Researcher: I have two sequences to start from.
The target, a prolyl-tRNA synthetase associated domain-containing protein from Eubacteriales: MFYVSEINHEAPKEFENETQRLIYEALAKLDIPFDRVTNDYIVSMEDCVEVNKVLGASIVKNLFLCNRQETEFYLYVTRDNKRFKTKIFSKALGVSRLSFAPEEALTEYLGVKIGAANPFSLVYDKDSKVHLVIDEELMEYEKIACNDATNNAHISITTGDLFEKYLPYTGHEPVILHVDEEEEQA
The starting binder, a 68-residue minibinder: QKEELKERARRAFDYLKKKKKPIDPNLLFLYQDIMKDDDDDDDDDDLEEAYMYIRIAFKNNGLDDFFQ

In silico complex, binder last:
């Protein structure tokens, strides 16, 4: 049976990695209230649904991308079930076609493993090298929910606190982008 | 070939569920994109890159023999 804890509002007592520590230090410094759950390792979409139910917020999709030269890096945050294609995203953003960034870039810029990128991890990007792009649909969300740089805990904060407090603190000004799920004809 | 990659991806995620190995939700969401990808565009590059990330995640969990 998949386990999700009840909600609490406290940082973990010990941190698994530096990015996790930086996230909770930022939330504390900024006085941002957050909901937190711990959970069994997620292995299915049904597990994600159970986490979403307890948090009262849907875990968002995060894609870490780069240009061909690997000199520009992008974190794209969107709705969990919105189909992603690099061609459509790149055209909407007005850049040459992007690709998925290498694992080394995730470690270097965000301090996370492949698949664990999220907007909270931008606190690790002290030089603001990562370009943040947020799907405009997410502006309608009351809360943004993501992993806390681990696979066994998730947090949510209000969308307002994310944009007005957290992201400015990390030095990242997002591009709010309209992205279609399918390429338009003509 | 796209259908072969989809089949391998499906087997990989079924194996993860059986073995209860951790996957970040971002990789699960990417899996959903792979399985939704049909012939409405010819973008095999996205599918191949996404599959490569799935293989790296398996390798990091000590599961790289699954892909042999």
């Amino acid at each position: 049976m998949f386990y999700v804890s009840e909600i609490n509002h406290e940082a973990p007592k010990e941190f698994e990695n530096e990015t996790q520590r930086l996230i909770y230090e930022a939330l504390a410094k900024l006085d941002i209230p957050f909901d937190r759950v711990t959970n069994d390792y997620i292995v299915s979409m049904e597990d994600c649904v159970e986490v979403n139910k307890v948090l009262g917020a849907s875990i968002v999709k995060n894609l870490f991308l780069c240009n061909r030269q690997e000199t520009e890096f992008y974190l794209y945050v969107t709705r969990d079930n919105k189909r992603f294609k690099t061609k459509i995203f790149s055209k909407a953003l007005g850049v040459s076609r992007l690709s998925f960034a290498p694992e080394e870039a995730l470690t270097e810029y965000l301090g996370v493993k492949i698949g664990a990128a999220n907007p909270f991890s931008l606190v690790y990007d002290k030089d603001s090298k990562v370009h943040l792009v947020i799907d405009e649909e997410l502006m309608e969300y009351e809360k943004i929910a993501c992993n806390d740089a681990t696979n066994n805990a998730h947090i949510s904060i209000t969308t307002g606190d994310l944009f007005e407090k957290y992201l400015p603190y990390t030095g990242h000004e997002p591009v709010i982008l309209h992205v279609d799920e399918e390429e338009e004809q003509a | 070939q796209k259908e072969e990659l989809k089949e391998r991806a499906r087997r990989a995620f079924d194996y993860l569920k059986k073995k209860k190995k951790p996957i970040d939700p971002n990789l699960l969401f990417l899996y959903q994109d792979i399985m939704k990808d049909d012939d409405d565009d010819d973008d095999d590059d996205d599918l191949e890159e996404a599959y490569m990330y799935i293989r790296i995640a398996f390798k990091n969990n000590g599961l790289d023999d699954f892909f042999q």
Where does the binder sit?

Modeller: On a patch built from several target segments: the loop Tyr41 to Ser44 leading into Met45, the strand Lys61 to Phe64, and the loops around Arg83, Phe100 and Gly115. Three binder regions face it: the loop at 22 to 24, the middle helix from 25 to 36, and the last helix from about 45, reached through an acidic loop. That loop faces the target's basic Arg83, Lys85 and Arg97. Structures and binding effects here are all computational predictions; no experimental measurement stands behind them.

Researcher: What happens to binding in the Pro22→Tyr, Asp24→Leu variant? Both residues are in the loop before the middle helix. Pro22 packs on the target's Tyr41 and Asn151; Asp24 lies against Gly115 and Ala116, and its side chain hydrogen-bonds to the backbone of Ala116.

Modeller: It likely stays put, so the template is unchanged. Tyr22 now rests on Asn151 and Asn152, away from Tyr41. Leu24 keeps Gly115 and Ala116 and adds Asn147 and Asn151, but it has no polar group to replace the hydrogen bond. A gain in nonpolar contact may be offsetting that loss.

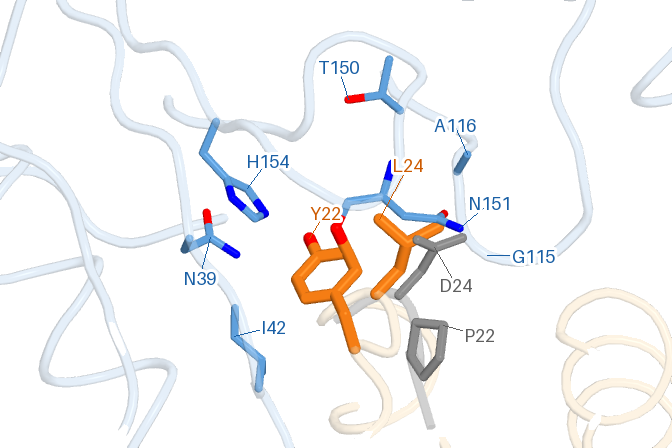
Close-up of Pro22→Tyr and Asp24→Leu, with old side chains in gray, new ones in orange and target residues, including Gly115, Ala116 and Asn151, in blue. The close-ups each come from a single predicted structure, whose polar contacts are dashed; the text follows the consensus of the predictions, so the two can differ.

Researcher: Would Lys17→Leu, Leu27→Trp and Asp43→Thr together be a step backward for this binder? Lys17, on the first helix, packs on Val43; Leu27, on the middle helix, packs on Gly115; Asp43, in the acidic loop, forms a salt bridge with Arg97.

Modeller: Yes, binding is predicted to worsen, and the template stays. Leu17 still meets Val43, and Trp27 adds Ile114 to Gly115, with a side-chain hydrogen bond to the backbone of Ile114. Thr43 packs on Lys85 but carries no charge to pair with Arg97. That loss is a plausible cause, though the binder's Asp45 picks up the Arg97 pairing, so the contacts don't settle it.

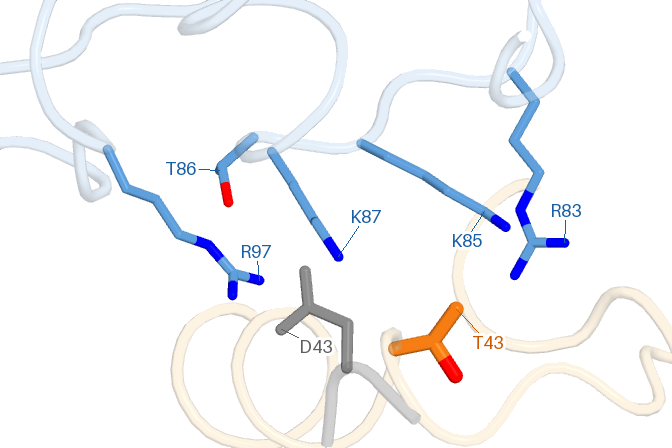
Close-up of Asp43→Thr, with the target's Arg83, Lys85, Thr86, Lys87 and Arg97.

Researcher: Can you tell me whether Asp24→Phe with Asn60→Glu improves or worsens binding to the target? Asp24 has the Gly115 and Ala116 contacts we discussed; Asn60, near the end of the last helix, hydrogen-bonds to Glu103.

Modeller: Improves it, by prediction, and this variant becomes the template. Phe24 covers Gly115, Ala116, Asn147, Thr150 and Asn151. Glu60 ends up close to Glu103, a like charge, which is not an obvious benefit. The broad aromatic contact at 24 is the likelier source, but the two changes arrive together.

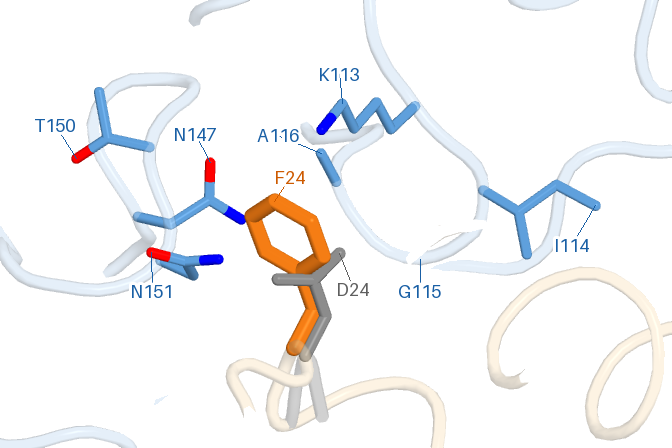
Close-up of Asp24→Phe, with the target's Lys113, Ile114, Gly115, Ala116, Asn147, Thr150 and Asn151.

Researcher: I would be grateful to learn whether the Phe24→Thr, Phe29→His variant is expected to keep, gain or lose binding to the target. Phe24 has the five contacts you just listed; Phe29, on the middle helix, packs on Met45, Cys48, Ile59, Val60, Lys61 and Asp80.

Modeller: Likely to lose binding; the template stays. Thr24 holds only Gly115 and Asn151, with a side-chain hydrogen bond to the backbone of Gly115. His29 keeps Met45, Lys61 and Asp80 but drops Cys48, Ile59 and Val60. Both replacements are smaller and more polar, so less nonpolar surface is probably covered.

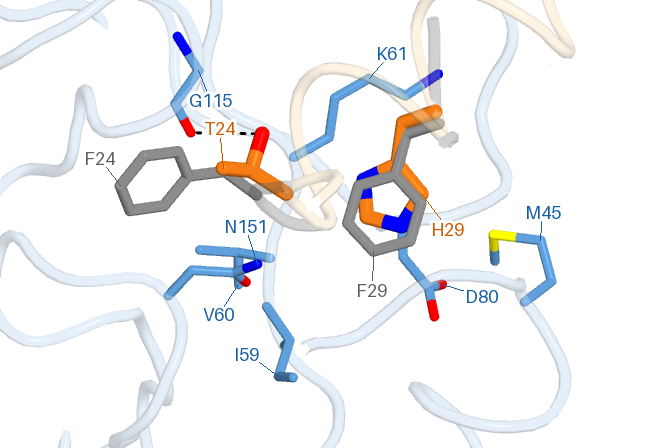
Close-up of Phe24→Thr and Phe29→His, with target residues including Met45, Ile59, Lys61, Gly115 and Asn151.

Researcher: Could you possibly give me your verdict on Leu28→Ser with Asp42→Asn: a help, a hindrance, or neither for binding the target? Leu28, on the middle helix, packs on Val43 and Ser44. Asp42, in the acidic loop, has no lasting contact.

Modeller: A hindrance, and a large one by prediction. The template stays. The model can't place the variant reliably, so there are no new contacts to describe. Serine is small and polar where leucine offered a nonpolar side chain, which may be the main problem, but Asn42 is not ruled out.

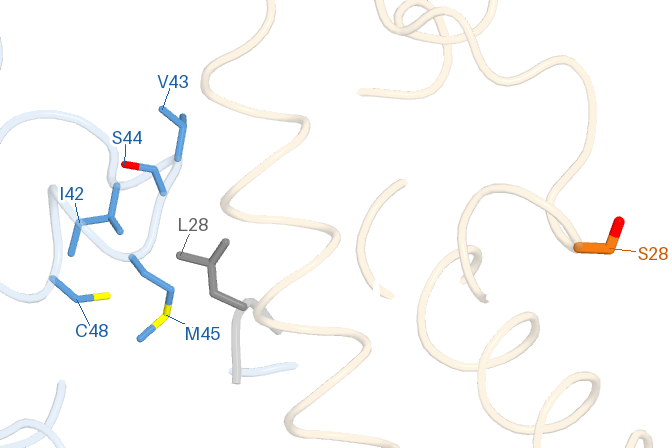
Close-up of Leu28→Ser, with the variant laid onto the earlier design's pose beside the target's Ile42, Val43, Ser44, Met45 and Cys48.

Researcher: What happens to binding in the Lys36→Glu, Asp42→Leu variant? Lys36, at the end of the middle helix, uses its side chain to hydrogen-bond to the backbone of Asn81. Asp42 still touches nothing steadily.

Modeller: It likely goes down, and the template stays. At Glu36 the hydrogen bond now comes from the binder's own backbone and goes to Arg83. Leu42 only grazes Thr86. Meanwhile the binder's Asp46 loses its packing on Thr86 and its hydrogen bond to that residue's backbone, which may account for the drop. Which change causes it is unclear.

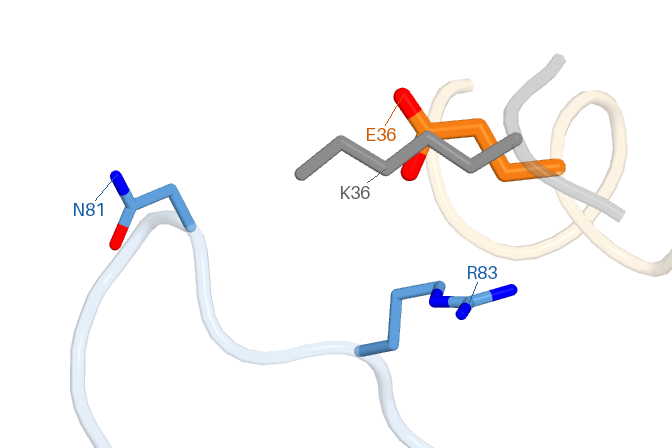
Close-up of Lys36→Glu, with the target's Asn81 and Arg83.

Researcher: Would Phe24→Ala plus Phe29→Val be a step backward for this binder? These are the same two aromatic residues as before, one against Gly115 and its neighbours, the other against Met45, Ile59 and Lys61.

Modeller: Yes, binding is predicted to worsen badly, and the template stays. No trustworthy placement emerges for either new side chain. Both are nonpolar but much smaller than phenylalanine, so lost bulk is the natural suspect. The pair doesn't show which position matters more.

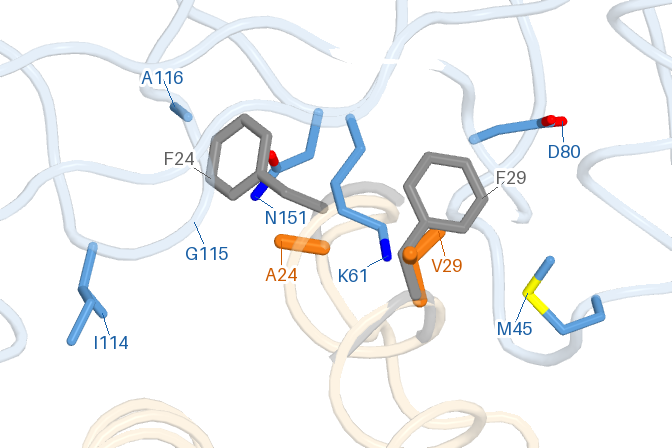
Close-up of Phe24→Ala and Phe29→Val, with target residues including Met45, Lys61, Asp80, Gly115 and Asn151.

Researcher: Can you tell me whether Pro25→Asn improves or worsens binding to the target? Pro25 opens the middle helix and packs on Cys48 and Ile59.

Modeller: Neither; it looks neutral in the predictions, and the template stays. Asn25 keeps Ile59, gives up Cys48 and gains a hydrogen bond to His154. Nearby, Phe24 trades Asn147 for Lys113. A polar contact gained for a nonpolar one lost would fit an even result.

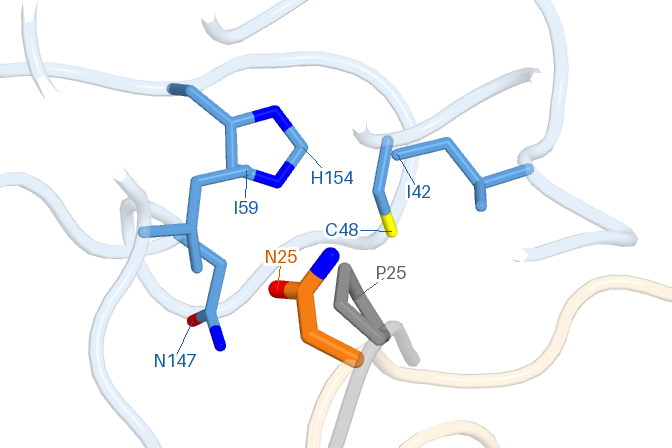
Close-up of Pro25→Asn, with the target's Ile42, Cys48, Ile59, Asn147 and His154.

Researcher: I would be grateful to learn whether the Lys36→Glu, Asp45→Glu variant is expected to keep, gain or lose binding to the target. Lys36 has its hydrogen bond to the backbone of Asn81; Asp45, at the start of the last helix, makes no steady contact.

Modeller: Likely to gain binding, so this variant becomes the template. Glu36 touches nothing steadily and Glu45 merely brushes Arg97, while the binder's Asp39 forms a salt bridge with Lys85. Added negative charge facing a basic part of the target may help, but the direct contacts explain little. Glu36 also occurs in the weaker variant with Leu42, so its effect can't be read without its partner.

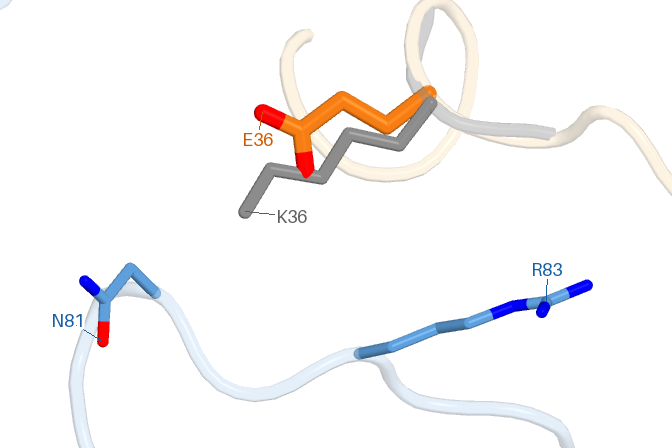
Close-up of Lys36→Glu in the variant that also carries Asp45→Glu, with the target's Asn81 and Arg83.

Researcher: Could you possibly give me your verdict on Phe24→Tyr, Glu60→Leu and Asn61→Phe: a help, a hindrance, or neither for binding the target? Phe24 covers the Gly115 to Asn151 area, Glu60 sits near like-charged Glu103, and Asn61, next along the last helix, skims Asn151.

Modeller: A hindrance, by prediction; the template stays. Tyr24 keeps all its neighbours except Asn147, and Leu60 packs on Glu103 and Ile114. Phe61 finds no steady partner, and Tyr53 loses the side-chain hydrogen bond to the backbone of Ala101. A large nonpolar side chain with nothing to cover could be a cost, but three changes are mixed here.

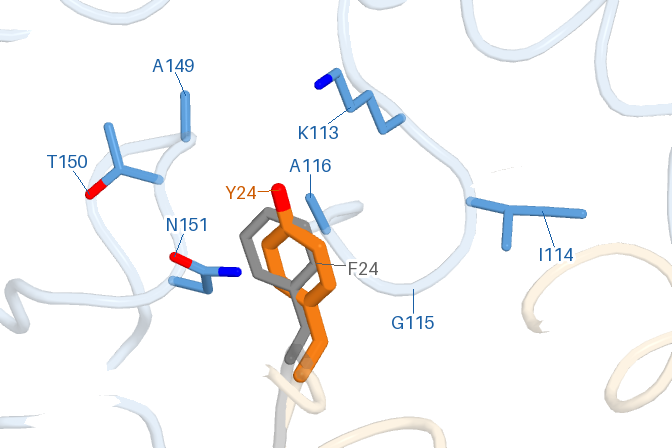
Close-up of Phe24→Tyr, with target residues including Lys113, Gly115, Ala116, Thr150 and Asn151.

Researcher: What happens to binding in the Asp37→Asn variant? Asp37 starts the acidic loop and forms a salt bridge with Lys85.

Modeller: It likely goes down, and the template stays. Asn37 is nearly the same size but uncharged, and it only skims Lys85. Some contacts appear elsewhere, such as Leu28 on Met45, without making up the difference. As the only change, it points to the lost charge at 37 as the likely reason.

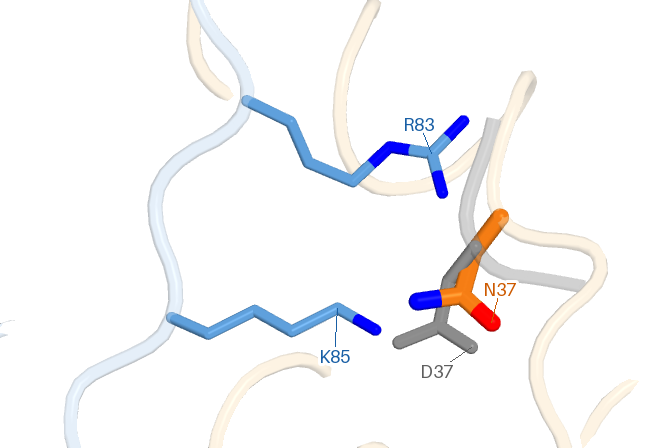
Close-up of Asp37→Asn, with the target's Arg83 and Lys85.

Researcher: Would Ile23→Val, Asn26→Tyr and Ile56→Asn be a step backward for this binder? Ile23, in the loop, lightly touches Ile42 and Asn151. Asn26, early in the middle helix, packs on Asn62 and Gly115, and its side chain hydrogen-bonds to the backbone of Asn62. Ile56, on the last helix, packs on Ile114.

Modeller: Yes, binding is predicted to worsen by a wide margin. The template stays. Val23 still makes only light contacts, and Asn56 still meets Ile114. Tyr26 packs on Asn62, Leu63 and Gly115 but has no hydrogen bond to the strand. Losing that bond is a reasonable explanation, though the three changes can't be separated.

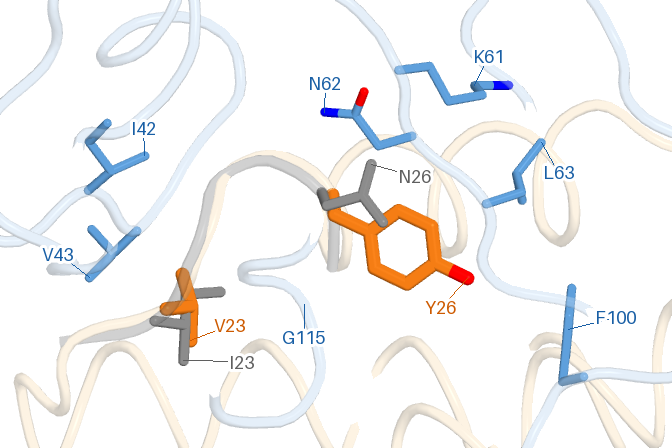
Close-up of Ile23→Val and Asn26→Tyr, with target residues including Ile42, Val43, Asn62, Leu63 and Gly115.

Researcher: Can you tell me whether Ala57→Ile improves or worsens binding to the target? Ala57 is on the last helix and just reaches Ile114.

Modeller: Improves it, according to the predictions, and this variant becomes the template. Ile57 still only just reaches Ile114. The new contacts lie elsewhere: Ile23 packs on Val43, and its backbone hydrogen-bonds to Ile42 and Asn151. The change stands alone, so the benefit belongs to it, but the contacts don't show how it arises.

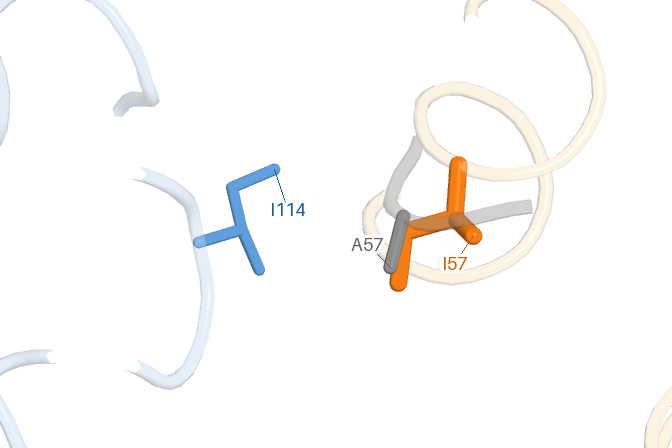
Close-up of Ala57→Ile, with the target's Ile114.

Researcher: I would be grateful to learn whether the Leu28→Val, Phe29→Tyr, Glu45→Trp variant is expected to keep, gain or lose binding to the target. In this template Leu28 packs on Ser44 and Met45, Phe29 on Met45, Ile59, Lys61 and Asp80, and Glu45 both packs on and pairs with Arg97.

Modeller: Likely to lose binding, and heavily; the template stays. Val28 and Tyr29 keep their neighbours, and Tyr29 even adds a side-chain hydrogen bond to the backbone of Ile59. Trp45 packs on Arg97 but cannot form the salt bridge. That missing charge may matter most, though the blame can't be assigned firmly.

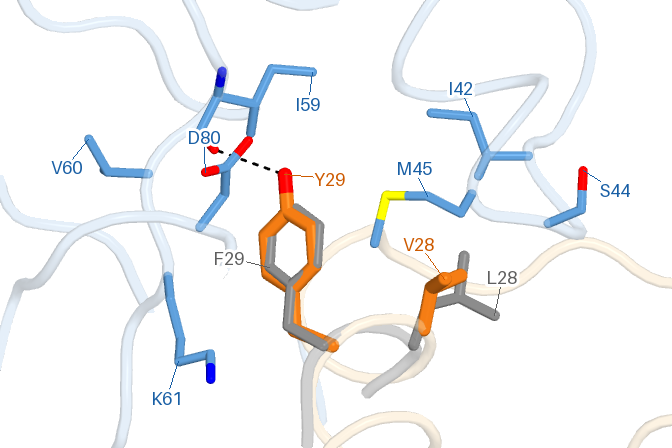
Close-up of Leu28→Val and Phe29→Tyr, with target residues including Ser44, Met45, Ile59, Lys61 and Asp80.

Researcher: Could you possibly give me your verdict on Lys20→Met, Asp33→Leu and Glu60→Arg: a help, a hindrance, or neither for binding the target? Lys20, in the loop after the first helix, brushes Val43. Asp33, on the middle helix, pairs with Lys61, packs on Arg83 and hydrogen-bonds through its side chain to the backbone of Phe84. Glu60 remains near Glu103.

Modeller: A hindrance, and a severe one by prediction. The template stays. Arg60 gains salt bridges with Glu103 and Glu104, while Met20 has no steady contact. Leu33 packs on Phe84 and Phe100 but gives up the charge pairing and the hydrogen bond. Leucine can't replace those polar roles, which probably hurts, although the variant doesn't isolate it.

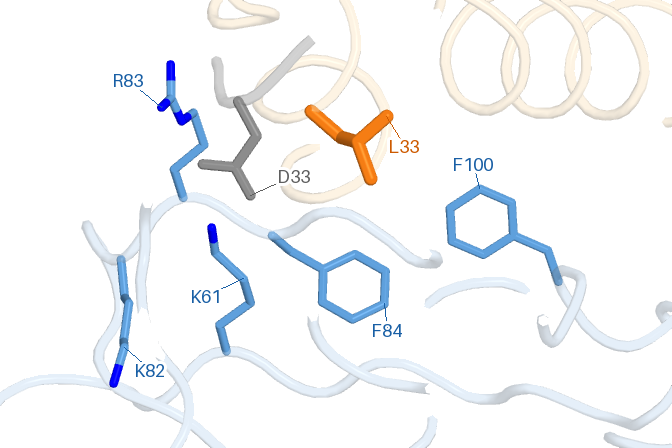
Close-up of Asp33→Leu, with the target's Lys61, Lys82, Arg83, Phe84 and Phe100.

Researcher: What happens to binding in the Lys20→Gly, Lys21→Val, Gln32→Arg variant? Lys20 and Lys21 sit in the loop after the first helix and only brush Val43, with Lys21 also near Ile42. Gln32, on the middle helix, lightly touches Met45.

Modeller: It likely goes up, and this variant becomes the template. Gly20 and Val21 keep the same light touches. Arg32 packs on Met45 and Asn81, and its side chain hydrogen-bonds to the backbone of Asp80, despite sitting near like-charged Lys61. The longer side chain's extra contacts are a likely contributor, but the loop changes may share the credit.

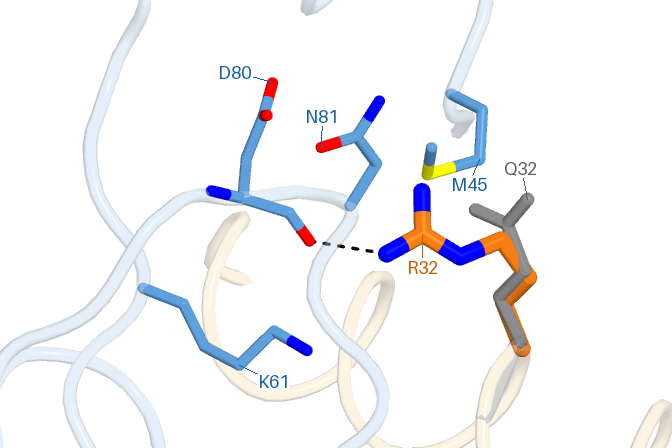
Close-up of Gln32→Arg, with the target's Met45, Lys61, Asp80 and Asn81.

Researcher: Would Asn26→Gln plus Tyr53→Lys be a step backward for this binder? Asn26's side chain now hydrogen-bonds to Asn62 and to the backbones of Asn62, Gly115 and Ala117. Tyr53, on the last helix, packs on Phe100 and Ile114 and hydrogen-bonds to the backbone of Ala101.

Modeller: Yes, binding is predicted to worsen greatly, and the template stays. Lys53 retains all of Tyr53's listed contacts. Gln26 hydrogen-bonds to the backbones of Val60 and Asn62 but loses those to Gly115 and Ala117. The longer side chain may not suit this spot, though losing the aromatic ring at 53 could also count.

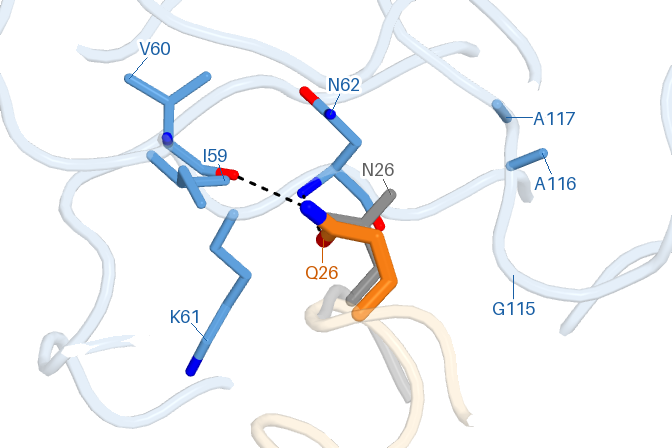
Close-up of Asn26→Gln, with target residues including Val60, Lys61, Asn62, Gly115 and Ala117.

Researcher: Can you tell me whether Tyr15→His with Glu49→Asp improves or worsens binding to the target? Tyr15, on the first helix, has no steady contact. Glu49, on the last helix, packs on Ser99 and Phe100, and its side chain hydrogen-bonds to the backbone of Phe100.

Modeller: Neither; the prediction is about level, and the template stays. His15 also touches nothing steadily. Asp49 loses Ser99 but keeps Phe100, including the hydrogen bond. Retaining the acidic group probably explains the small effect.

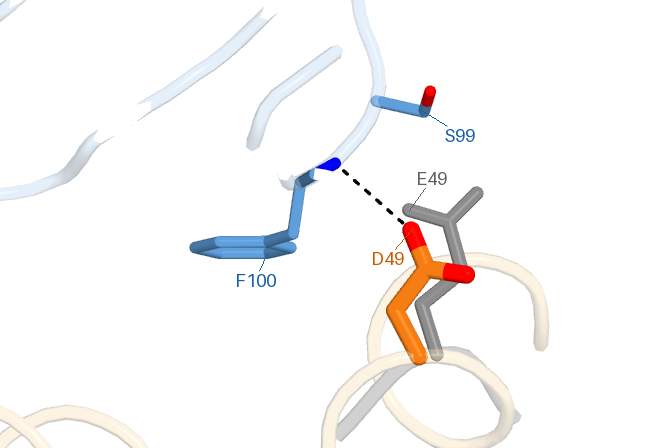
Close-up of Glu49→Asp, with the target's Ser99 and Phe100.

Researcher: Which design finishes as the best, and how does it compare with the start?

Modeller: The template carrying Gly20, Val21, Phe24, Arg32, Glu36, Glu45, Ile57 and Glu60. It is predicted to bind far better than the starting design, and its modelled interface is confident.
The final binder: QKEELKERARRAFDYLKKKGVPIFPNLLFLYRDIMEDDDDDDDDEDLEEAYMYIRIIFKENGLDDFFQ

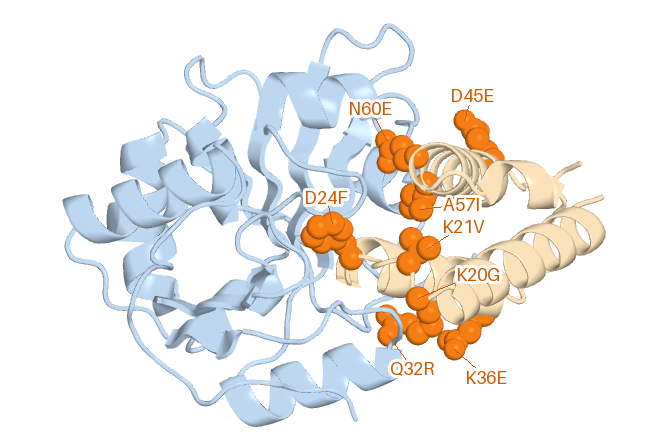
The whole final complex, with the target in pale blue, the binder in pale orange and the side chains that differ from the start as orange spheres.

Researcher: What does this target want from a binder?

Modeller: The predictions favor a broad nonpolar contact at 24, beside Gly115, Ala116 and Asn151. Phenylalanine sits there in the best design, while threonine, alanine and tyrosine appear only in weaker variants, always with other changes. They also favor keeping Leu28 and Phe29 against the Met45 region; every replacement tried there falls in a losing combination.

Asn26 looks worth keeping for its hydrogen bonds to the Asn62 strand and the Gly115 loop, since neither tyrosine nor glutamine appears in a successful variant. Asp33 serves Lys61 and the backbone of Phe84, and its leucine variant does poorly. At 32, a long side chain such as arginine looks useful.

Around Arg83, Lys85 and Arg97, the advice is to keep acidic residues. Asp37 is the clearest case, because its neutral replacement is tested alone. Glu45 and Asp43 fit the same pattern with less certainty. Ile57 also has support from a change made alone, though its mechanism is unclear. Positions 25 and 49 tolerate the modest changes tried.

What to avoid, then, is shrinking or adding polarity at 24, 28 and 29, removing negative charge opposite the basic patch, and counting contacts as proof. Several weaker variants gain contacts and are still predicted to bind less well.